# Editing a nanobody against ribonuclease VapC

The target is ribonuclease VapC from Nostocales, or possibly one domain of it. Its binding site is mostly helical, with an adjoining loop, and mixes nonpolar side chains with polar and charged ones.

Target sequence: MRYLLDTNACIVYLNRPMSGVRRRLESLSPSDIAVCSVVKAELFYGAMRSHNPTRTLALQEAFLNNFVSLPFDDQAARIFGTIRAELGTLGTPIGPYDLQIAAIKSGE

Starting nanobody: QVQLVESGGGLVQAGGSLRLSCAASGSSIEDYISGWYRQAPGKQRELVAAINGFGRIEYADSVKGRFTLSRDNAKNTVYLQMNSLKPEDTAVYYCNVNTGRSYWGQGTQVTVSS

Structure prediction before any mutation:
Amino acid sequence: MRYLLDTNACIVYLNRPMSGVRRRLESLSPSDIAVCSVVKAELFYGAMRSHNPTRTLALQEAFLNNFVSLPFDDQAARIFGTIRAELGTLGTPIGPYDLQIAAIKSGE
Amino acid sequence: QVQLVESGGGLVQAGGSLRLSCAASGSSIEDYISGWYRQAPGKQRELVAAINGFGRIEYADSVKGRFTLSRDNAKNTVYLQMNSLKPEDTAVYYCNVNTGRSYWGQGTQVTVSS
Repeated sequence: MRYLLDTNACIVYLNRPMSGVRRRLESLSPSDIAVCSVVKAELFYGAMRSHNPTRTLALQEAFLNNFVSLPFDDQAARIFGTIRAELGTLGTPIGPYDLQIAAIKSGE
Repeated sequence: QVQLVESGGGLVQAGGSLRLSCAASGSSIEDYISGWYRQAPGKQRELVAAINGFGRIEYADSVKGRFTLSRDNAKNTVYLQMNSLKPEDTAVYYCNVNTGRSYWGQGTQVTVSS
């Protein structure tokens, strides 16, 4: 694995066929590309809010199923707890989704 | 696995028209990004036009207003209507489908004479 897709990259890919994201993906092996469960959750939420949730979800899944999926597992949960406590002590909070993504990435 | 067969290339005078076809087999392309690239001699391959799974179509600035991309989902085929052709459009045109993995046709030559 060499690359982790964030939510914006997925949105740009799906919506903008003339994007730099598409050109980058064309040059890479799918096995080098990962997407974490937190990013998927954000995309699926957006699909449920769209004009056609069923169709939008189908398109998201057709795309996402080509890549390595990284779960928010027990290792990530332990890293999340550690980082959140440290940030709370320092008074520098970040959003819960961003913290979950950081925890997954740190365990990789 | 997706297999792509291009057709419709050839020699045409400047100002003329051609219609390229890309027939896909192996998988439906409706949900994926598909389109056309071109490569002129000595140049890098460039994206010409593409359509996404939602039906959104985008064009390179150099072909806007002259080229029209369409997709026939029932025939699993992508078309490029090329009007007002210029010598600068001379290239090998490649069909591409990206499912997260890139699939390419063998290419079809388009030559526009002045």

Residues are numbered sequentially along each chain, without an antibody numbering scheme. Every structure and outcome here comes from comparing computed predictions, not from measurement.

## G53S

How would G53S change the interaction? It is predicted to weaken it greatly. The binder's Gly53, in CDR2, hydrogen-bonds through its backbone to target Arg55. The mutant has no reliable pose, but the loop may need glycine's small size or flexibility.

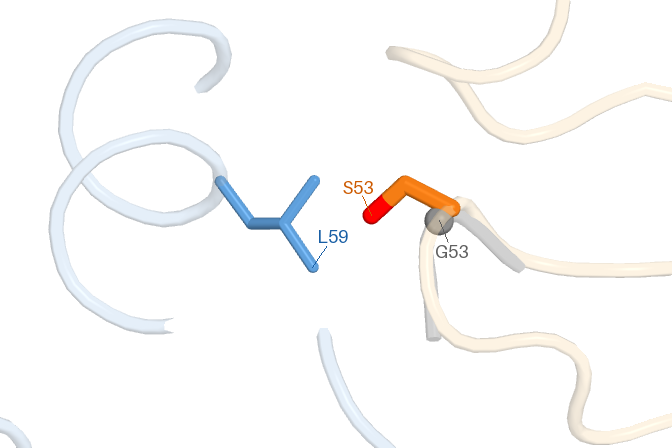
G53S laid onto the earlier pose near target Leu59, with the old side chain gray, the new one orange and target residues blue. In every panel, a dashed line is a polar contact in that particular model; the text goes by what most predictions agree on, which may be fewer bonds.

## R56E+E58N

Is it true that R56E+E58N would impair recognition? Yes, predicted recognition suffers badly. In CDR2, Arg56 hydrogen-bonds to the backbone of target Asn15, while Glu58 forms a salt bridge with target Arg16 and bonds to the backbone of target Met18. Disturbing this hold on the target's loop may explain why the mutant cannot be placed confidently.

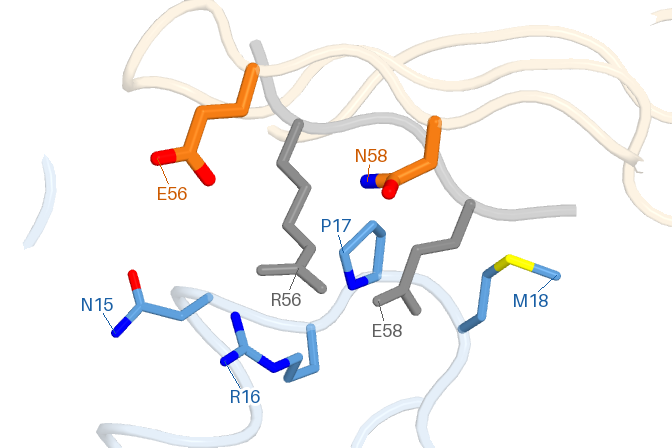
R56E+E58N beside target Asn15, Arg16, Pro17 and Met18.

## D31I+R56D

How does D31I+R56D compare with the best design so far, still the starting nanobody? It probably matches it, and is not kept. In CDR1, Ile31 trades aspartate's salt bridge with target Arg55 for added packing against target Ala62. The binder's Asp56 only grazes the loop that arginine lay against. A gain and a loss may cancel.

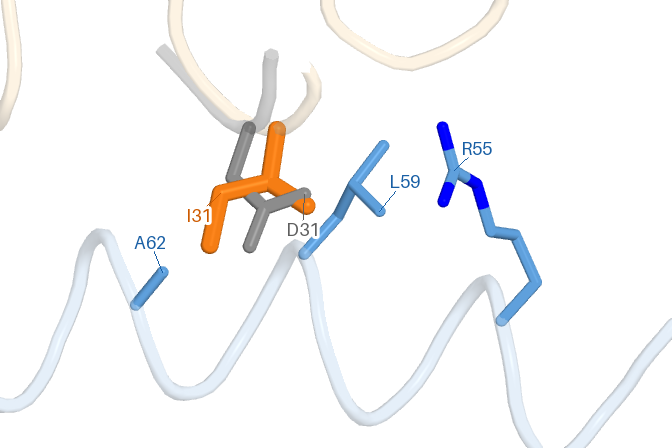
D31I beside target Arg55, Leu59 and Ala62.

## Y32V+I33M

Does Y32V+I33M raise binding? No, predicted binding drops sharply. In CDR1, Tyr32 rests on target Ala62, and Ile33 against target Tyr13, Pro17 and Arg22. Both replacements are nonpolar, so shape may matter, but with no dependable pose and two edits, the cause stays open.

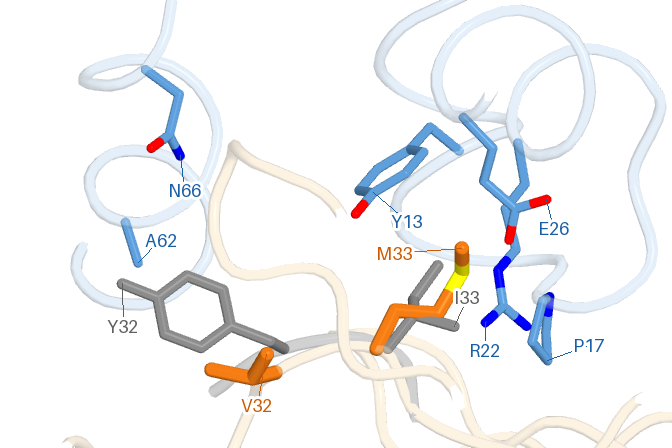
Y32V+I33M laid onto the earlier pose near target Tyr13, Pro17, Arg22 and Ala62.

## G53Q+R56K

Is it true that G53Q+R56K changes binding very little? No, modelled binding deteriorates greatly, leaving no trustworthy pose. Lysine preserves the charge at binder position 56, so the lost glycine is the likelier culprit, given the result for G53S.

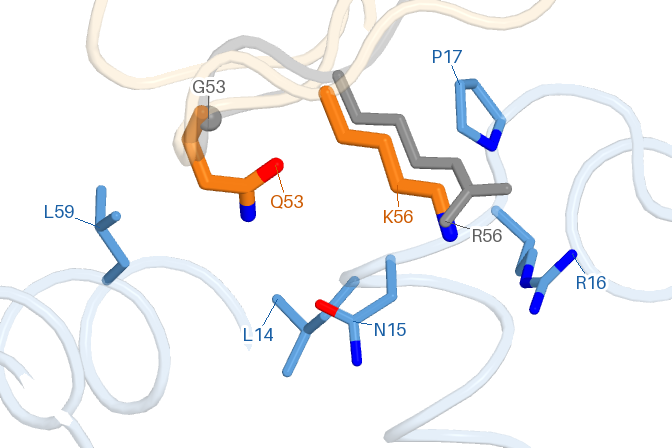
G53Q+R56K beside target Leu14, Asn15, Arg16, Pro17 and Leu59.

## E30A+G53L

What would E30A+G53L do to the interaction? It is expected to weaken it severely. Alanine cannot make the salt bridge from CDR1's Glu30 to target Arg55, and leucine adds bulk at binder position 53. The pose is uncertain, though losing glycine could alone explain the result.

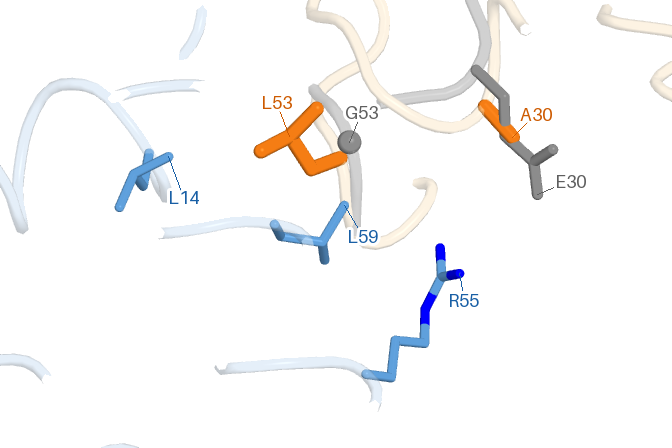
E30A+G53L beside target Leu14, Arg55 and Leu59.

## N96R

Would N96R impair recognition? Yes, predicted recognition is far poorer. Asn96, in CDR3, hydrogen-bonds to target Arg22. No convincing pose emerges, but a long, positive side chain here would plausibly crowd and repel that arginine.

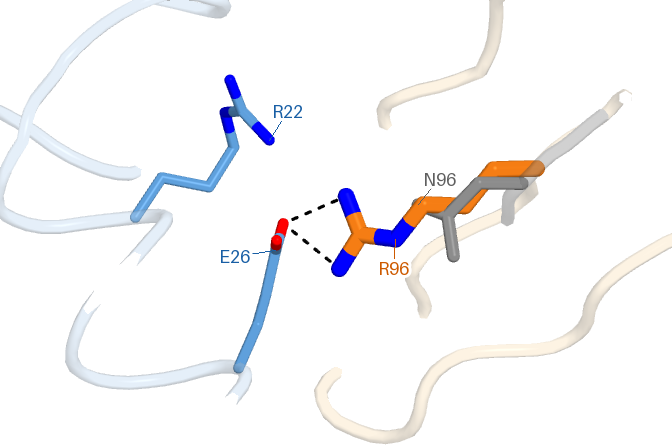
N96R beside target Arg22 and Glu26.

## G100N

How does G100N fare against the best design so far? It probably underperforms it. Gly100, in CDR3, just brushes target Tyr13, Pro30, Asn66 and Phe67. The mutant sits differently on the target, and its asparagine finds no lasting partner. A polar amide may suit this largely nonpolar patch poorly.

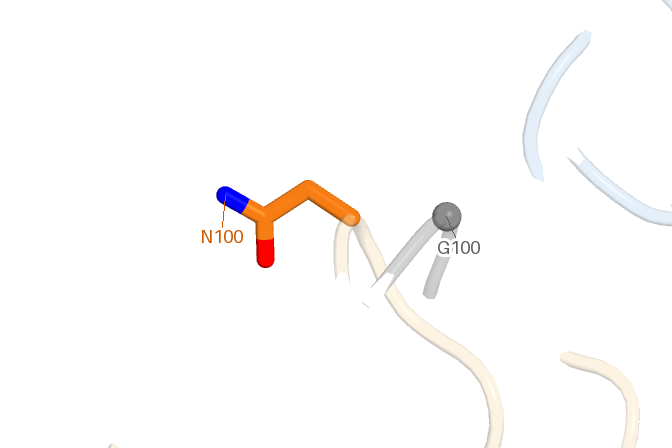
G100N with the old binder laid onto the new pose and no target residue close enough to draw.

## I33F

Does I33F strengthen binding? No, it greatly lowers predicted binding, and the pose becomes unreliable. The binder's Ile33 lies among target Tyr13, Pro17 and Arg22, where an aromatic ring is probably too large despite being hydrophobic.

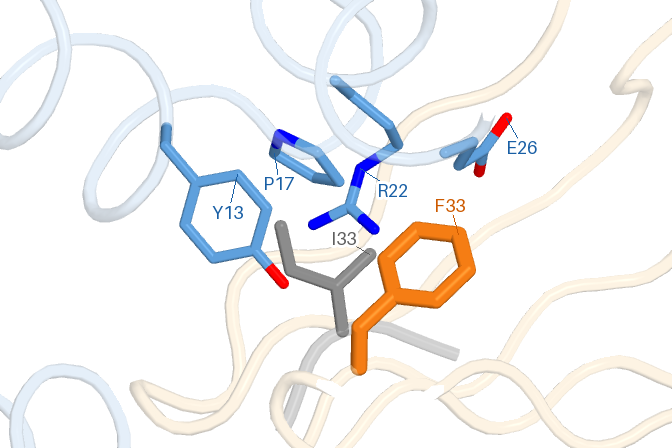
I33F beside target Tyr13, Pro17, Arg22 and Glu26.

## D31L

Does D31L leave binding nearly unchanged? No, predicted binding improves, making this the best design so far. The binder's Asp31 pairs with target Arg55 and touches Leu59, whereas leucine gives up the salt bridge to cover target Ala58, Leu59 and Ala62. This helix face seems to reward nonpolar packing. Elsewhere, binder Gly100 gains a backbone hydrogen bond to target Tyr13, while binder Ile33 loses contact with target Arg22.

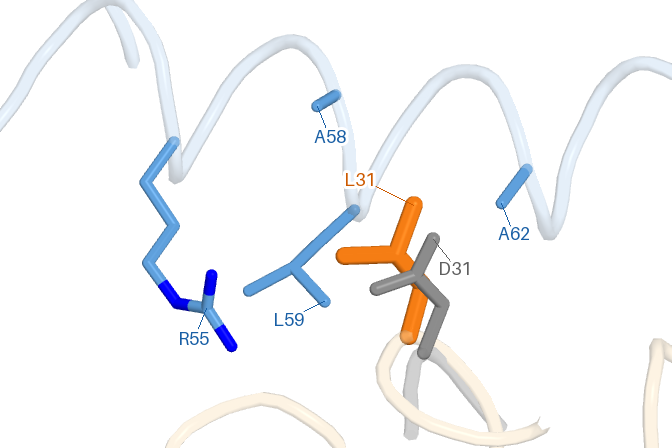
D31L beside target Arg55, Ala58, Leu59 and Ala62.

## I33E+R56V

How would adding I33E+R56V to the D31L design change the interaction? It is predicted to weaken it drastically, with no secure pose. Glutamate brings a charge where binder Ile33 meets target Tyr13 and Pro17, and valine lacks the reach of binder Arg56 toward target Arg16 and Pro17. Burying the charge may be costly, though neither edit is tested alone.

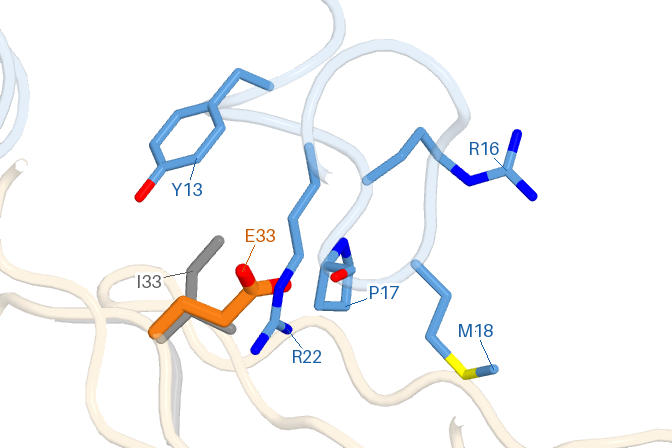
I33E laid onto the earlier pose near target Tyr13, Arg16, Pro17, Met18 and Arg22.

## N98S+G100P

Would N98S+G100P impair recognition? No, predicted recognition improves, and both edits join D31L. In CDR3, Ser98 keeps asparagine's hydrogen bond to target Glu26 but drops those to Tyr13. The binder's Pro100 exchanges glycine's backbone bond for packing against target Tyr13, Phe63, Asn66 and Phe67. A rigid, nonpolar ring plausibly suits this aromatic patch, though the credit belongs to the pair. Other contacts shift too: binder Ile33 regains target Arg22, and binder Arg101 leaves target Pro30.

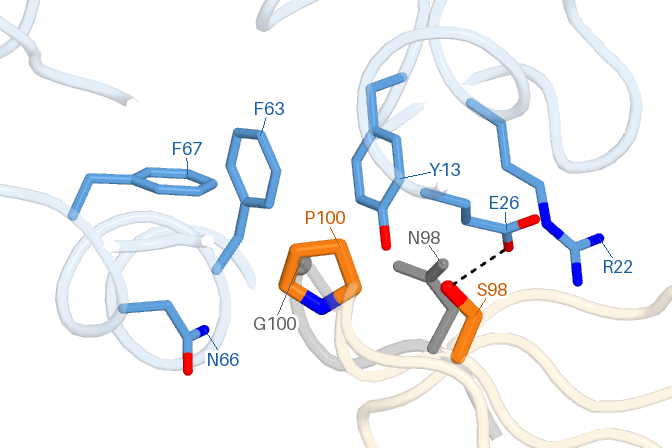
N98S+G100P beside target Tyr13, Glu26, Phe63, Asn66 and Phe67.

## I51L+F54Y

How does I51L+F54Y compare with the best design so far? It probably matches it, and is set aside. In CDR2, position 51 only skims target Pro17 with either side chain. The binder's Tyr54 lies against target Leu14, Thr56 and Leu59 just as phenylalanine does, so the hydroxyl appears to add little.

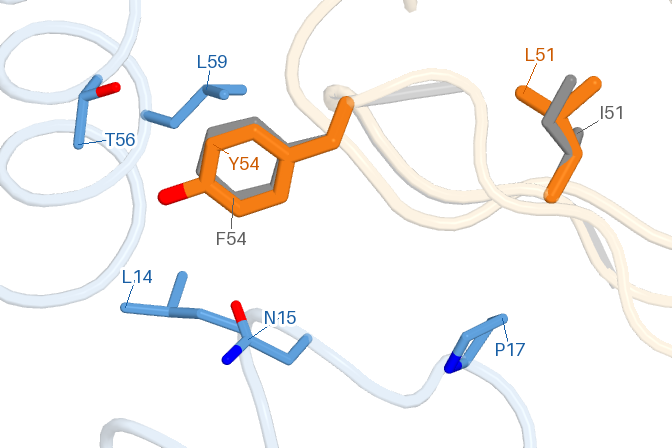
I51L+F54Y beside target Leu14, Pro17, Thr56 and Leu59.

## G53R+R56N

Does G53R+R56N raise binding? No, computed binding falls steeply. The binder's Arg53 reaches target Leu59 and Phe63, but glycine's backbone bond to target Arg55 disappears, and binder Leu31 loses target Leu59. The binder's Asn56 hardly reaches the target loop. Arginine at 53 may displace better contacts than it makes.

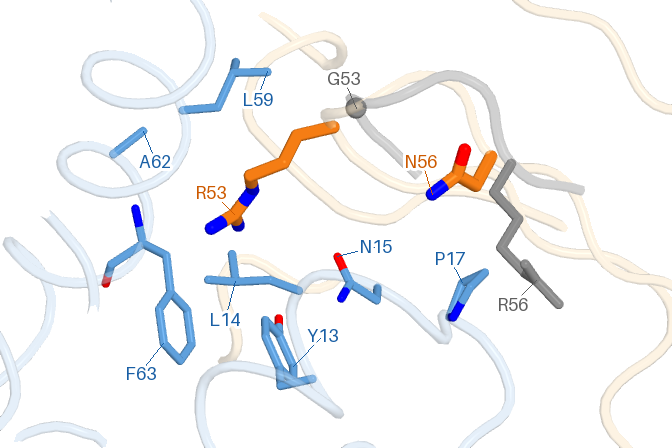
G53R+R56N beside target Asn15, Pro17, Leu59 and Phe63.

## P100D

Is it true that P100D makes little difference? No, predicted binding deteriorates. The binder's Asp100 still touches target Asn66 but loses proline's contacts with Tyr13, Phe63 and Phe67. This single edit supports the idea that the patch prefers a nonpolar partner.

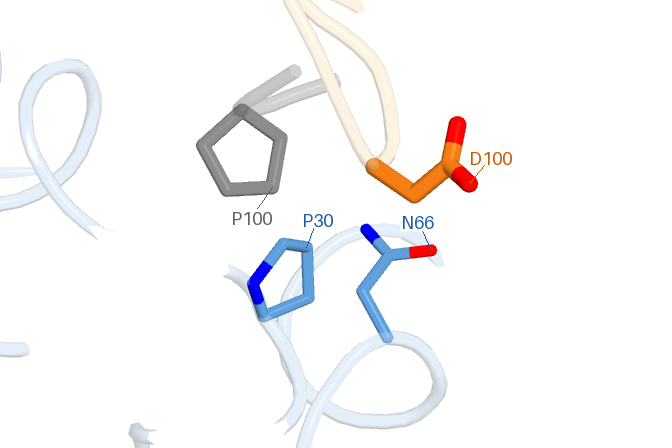
P100D with the old binder laid onto the new pose, near target Pro30 and Asn66.

## T99G+R101I

How would T99G+R101I change the interaction? It is predicted to strengthen it, and both edits are kept. In CDR3, Gly99 retains threonine's hydrogen bond to target Asn66, which needs only the backbone. The binder's Ile101 settles against target Pro30, whereas arginine had no consistent contact. That nonpolar pairing may explain the gain, although glycine's flexibility could contribute.

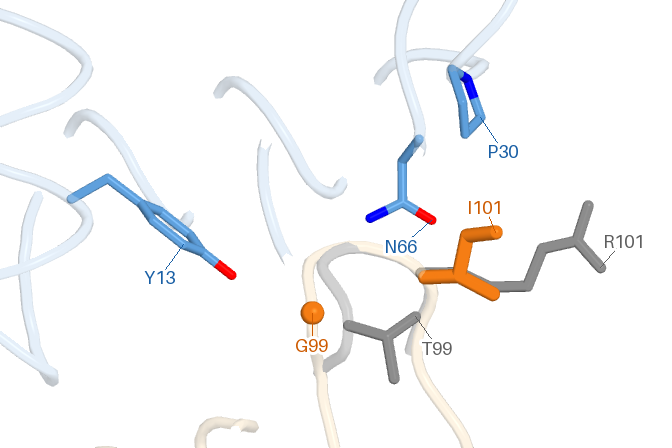
T99G+R101I beside target Tyr13, Pro30 and Asn66.

## E30D+L31N

Would E30D+L31N impair recognition? No, predicted recognition stays about level, and the edits are not kept. The binder's Asp30 replaces glutamate's salt bridge to target Arg55 with a backbone hydrogen bond. The binder's Asn31 loses target Ala58, but still touches Leu59 and Ala62 and bonds to Arg55. The new bonds may offset the losses.

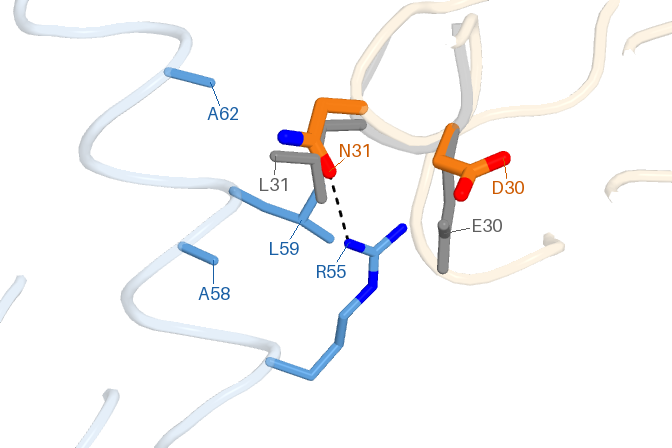
E30D+L31N beside target Arg55, Ala58, Leu59 and Ala62.

## What this target wants from a binder

The best design overall carries D31L+N98S+T99G+G100P+R101I. It is predicted to bind far better than the starting nanobody, with a confidently modelled interface.

Final sequence: QVQLVESGGGLVQAGGSLRLSCAASGSSIELYISGWYRQAPGKQRELVAAINGFGRIEYADSVKGRFTLSRDNAKNTVYLQMNSLKPEDTAVYYCNVSGPISYWGQGTQVTVSS

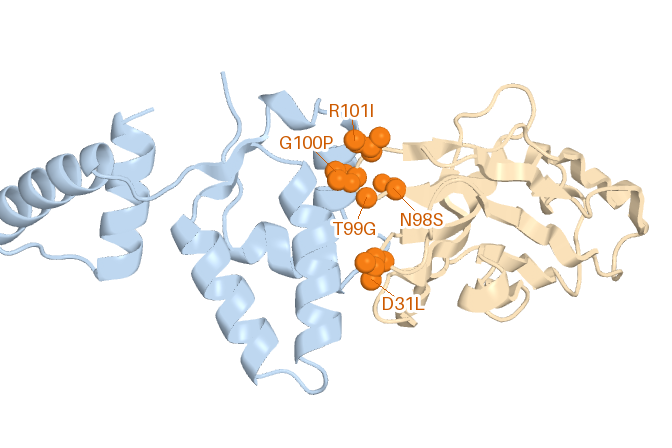
The whole final complex, with the target pale blue, the binder pale orange and side chains that differ from the start as orange spheres.

The predictions favor nonpolar side chains on the target's nonpolar patches: binder Leu31 on target Ala58, Leu59 and Ala62, binder Pro100 on target Tyr13, Phe63 and Phe67, and binder Ile101, alongside Gly99, on target Pro30. There is some latitude in the binder, since Asn31 paired with Asp30 does about as well, and either phenylalanine or tyrosine appears to serve at 54.

The favored design also keeps Gly53, Ile33 and a set of polar links: binder Glu30 to target Arg55, Asn52 and Glu58 to the stretch from target Leu14 to Met18, Asn96 to target Arg22, and Ser98 to target Glu26. In the binder, the predictions argue against adding a side chain at 53, a ring or charge at 33, arginine at 96, asparagine or aspartate at 100, and the R56E+E58N pair.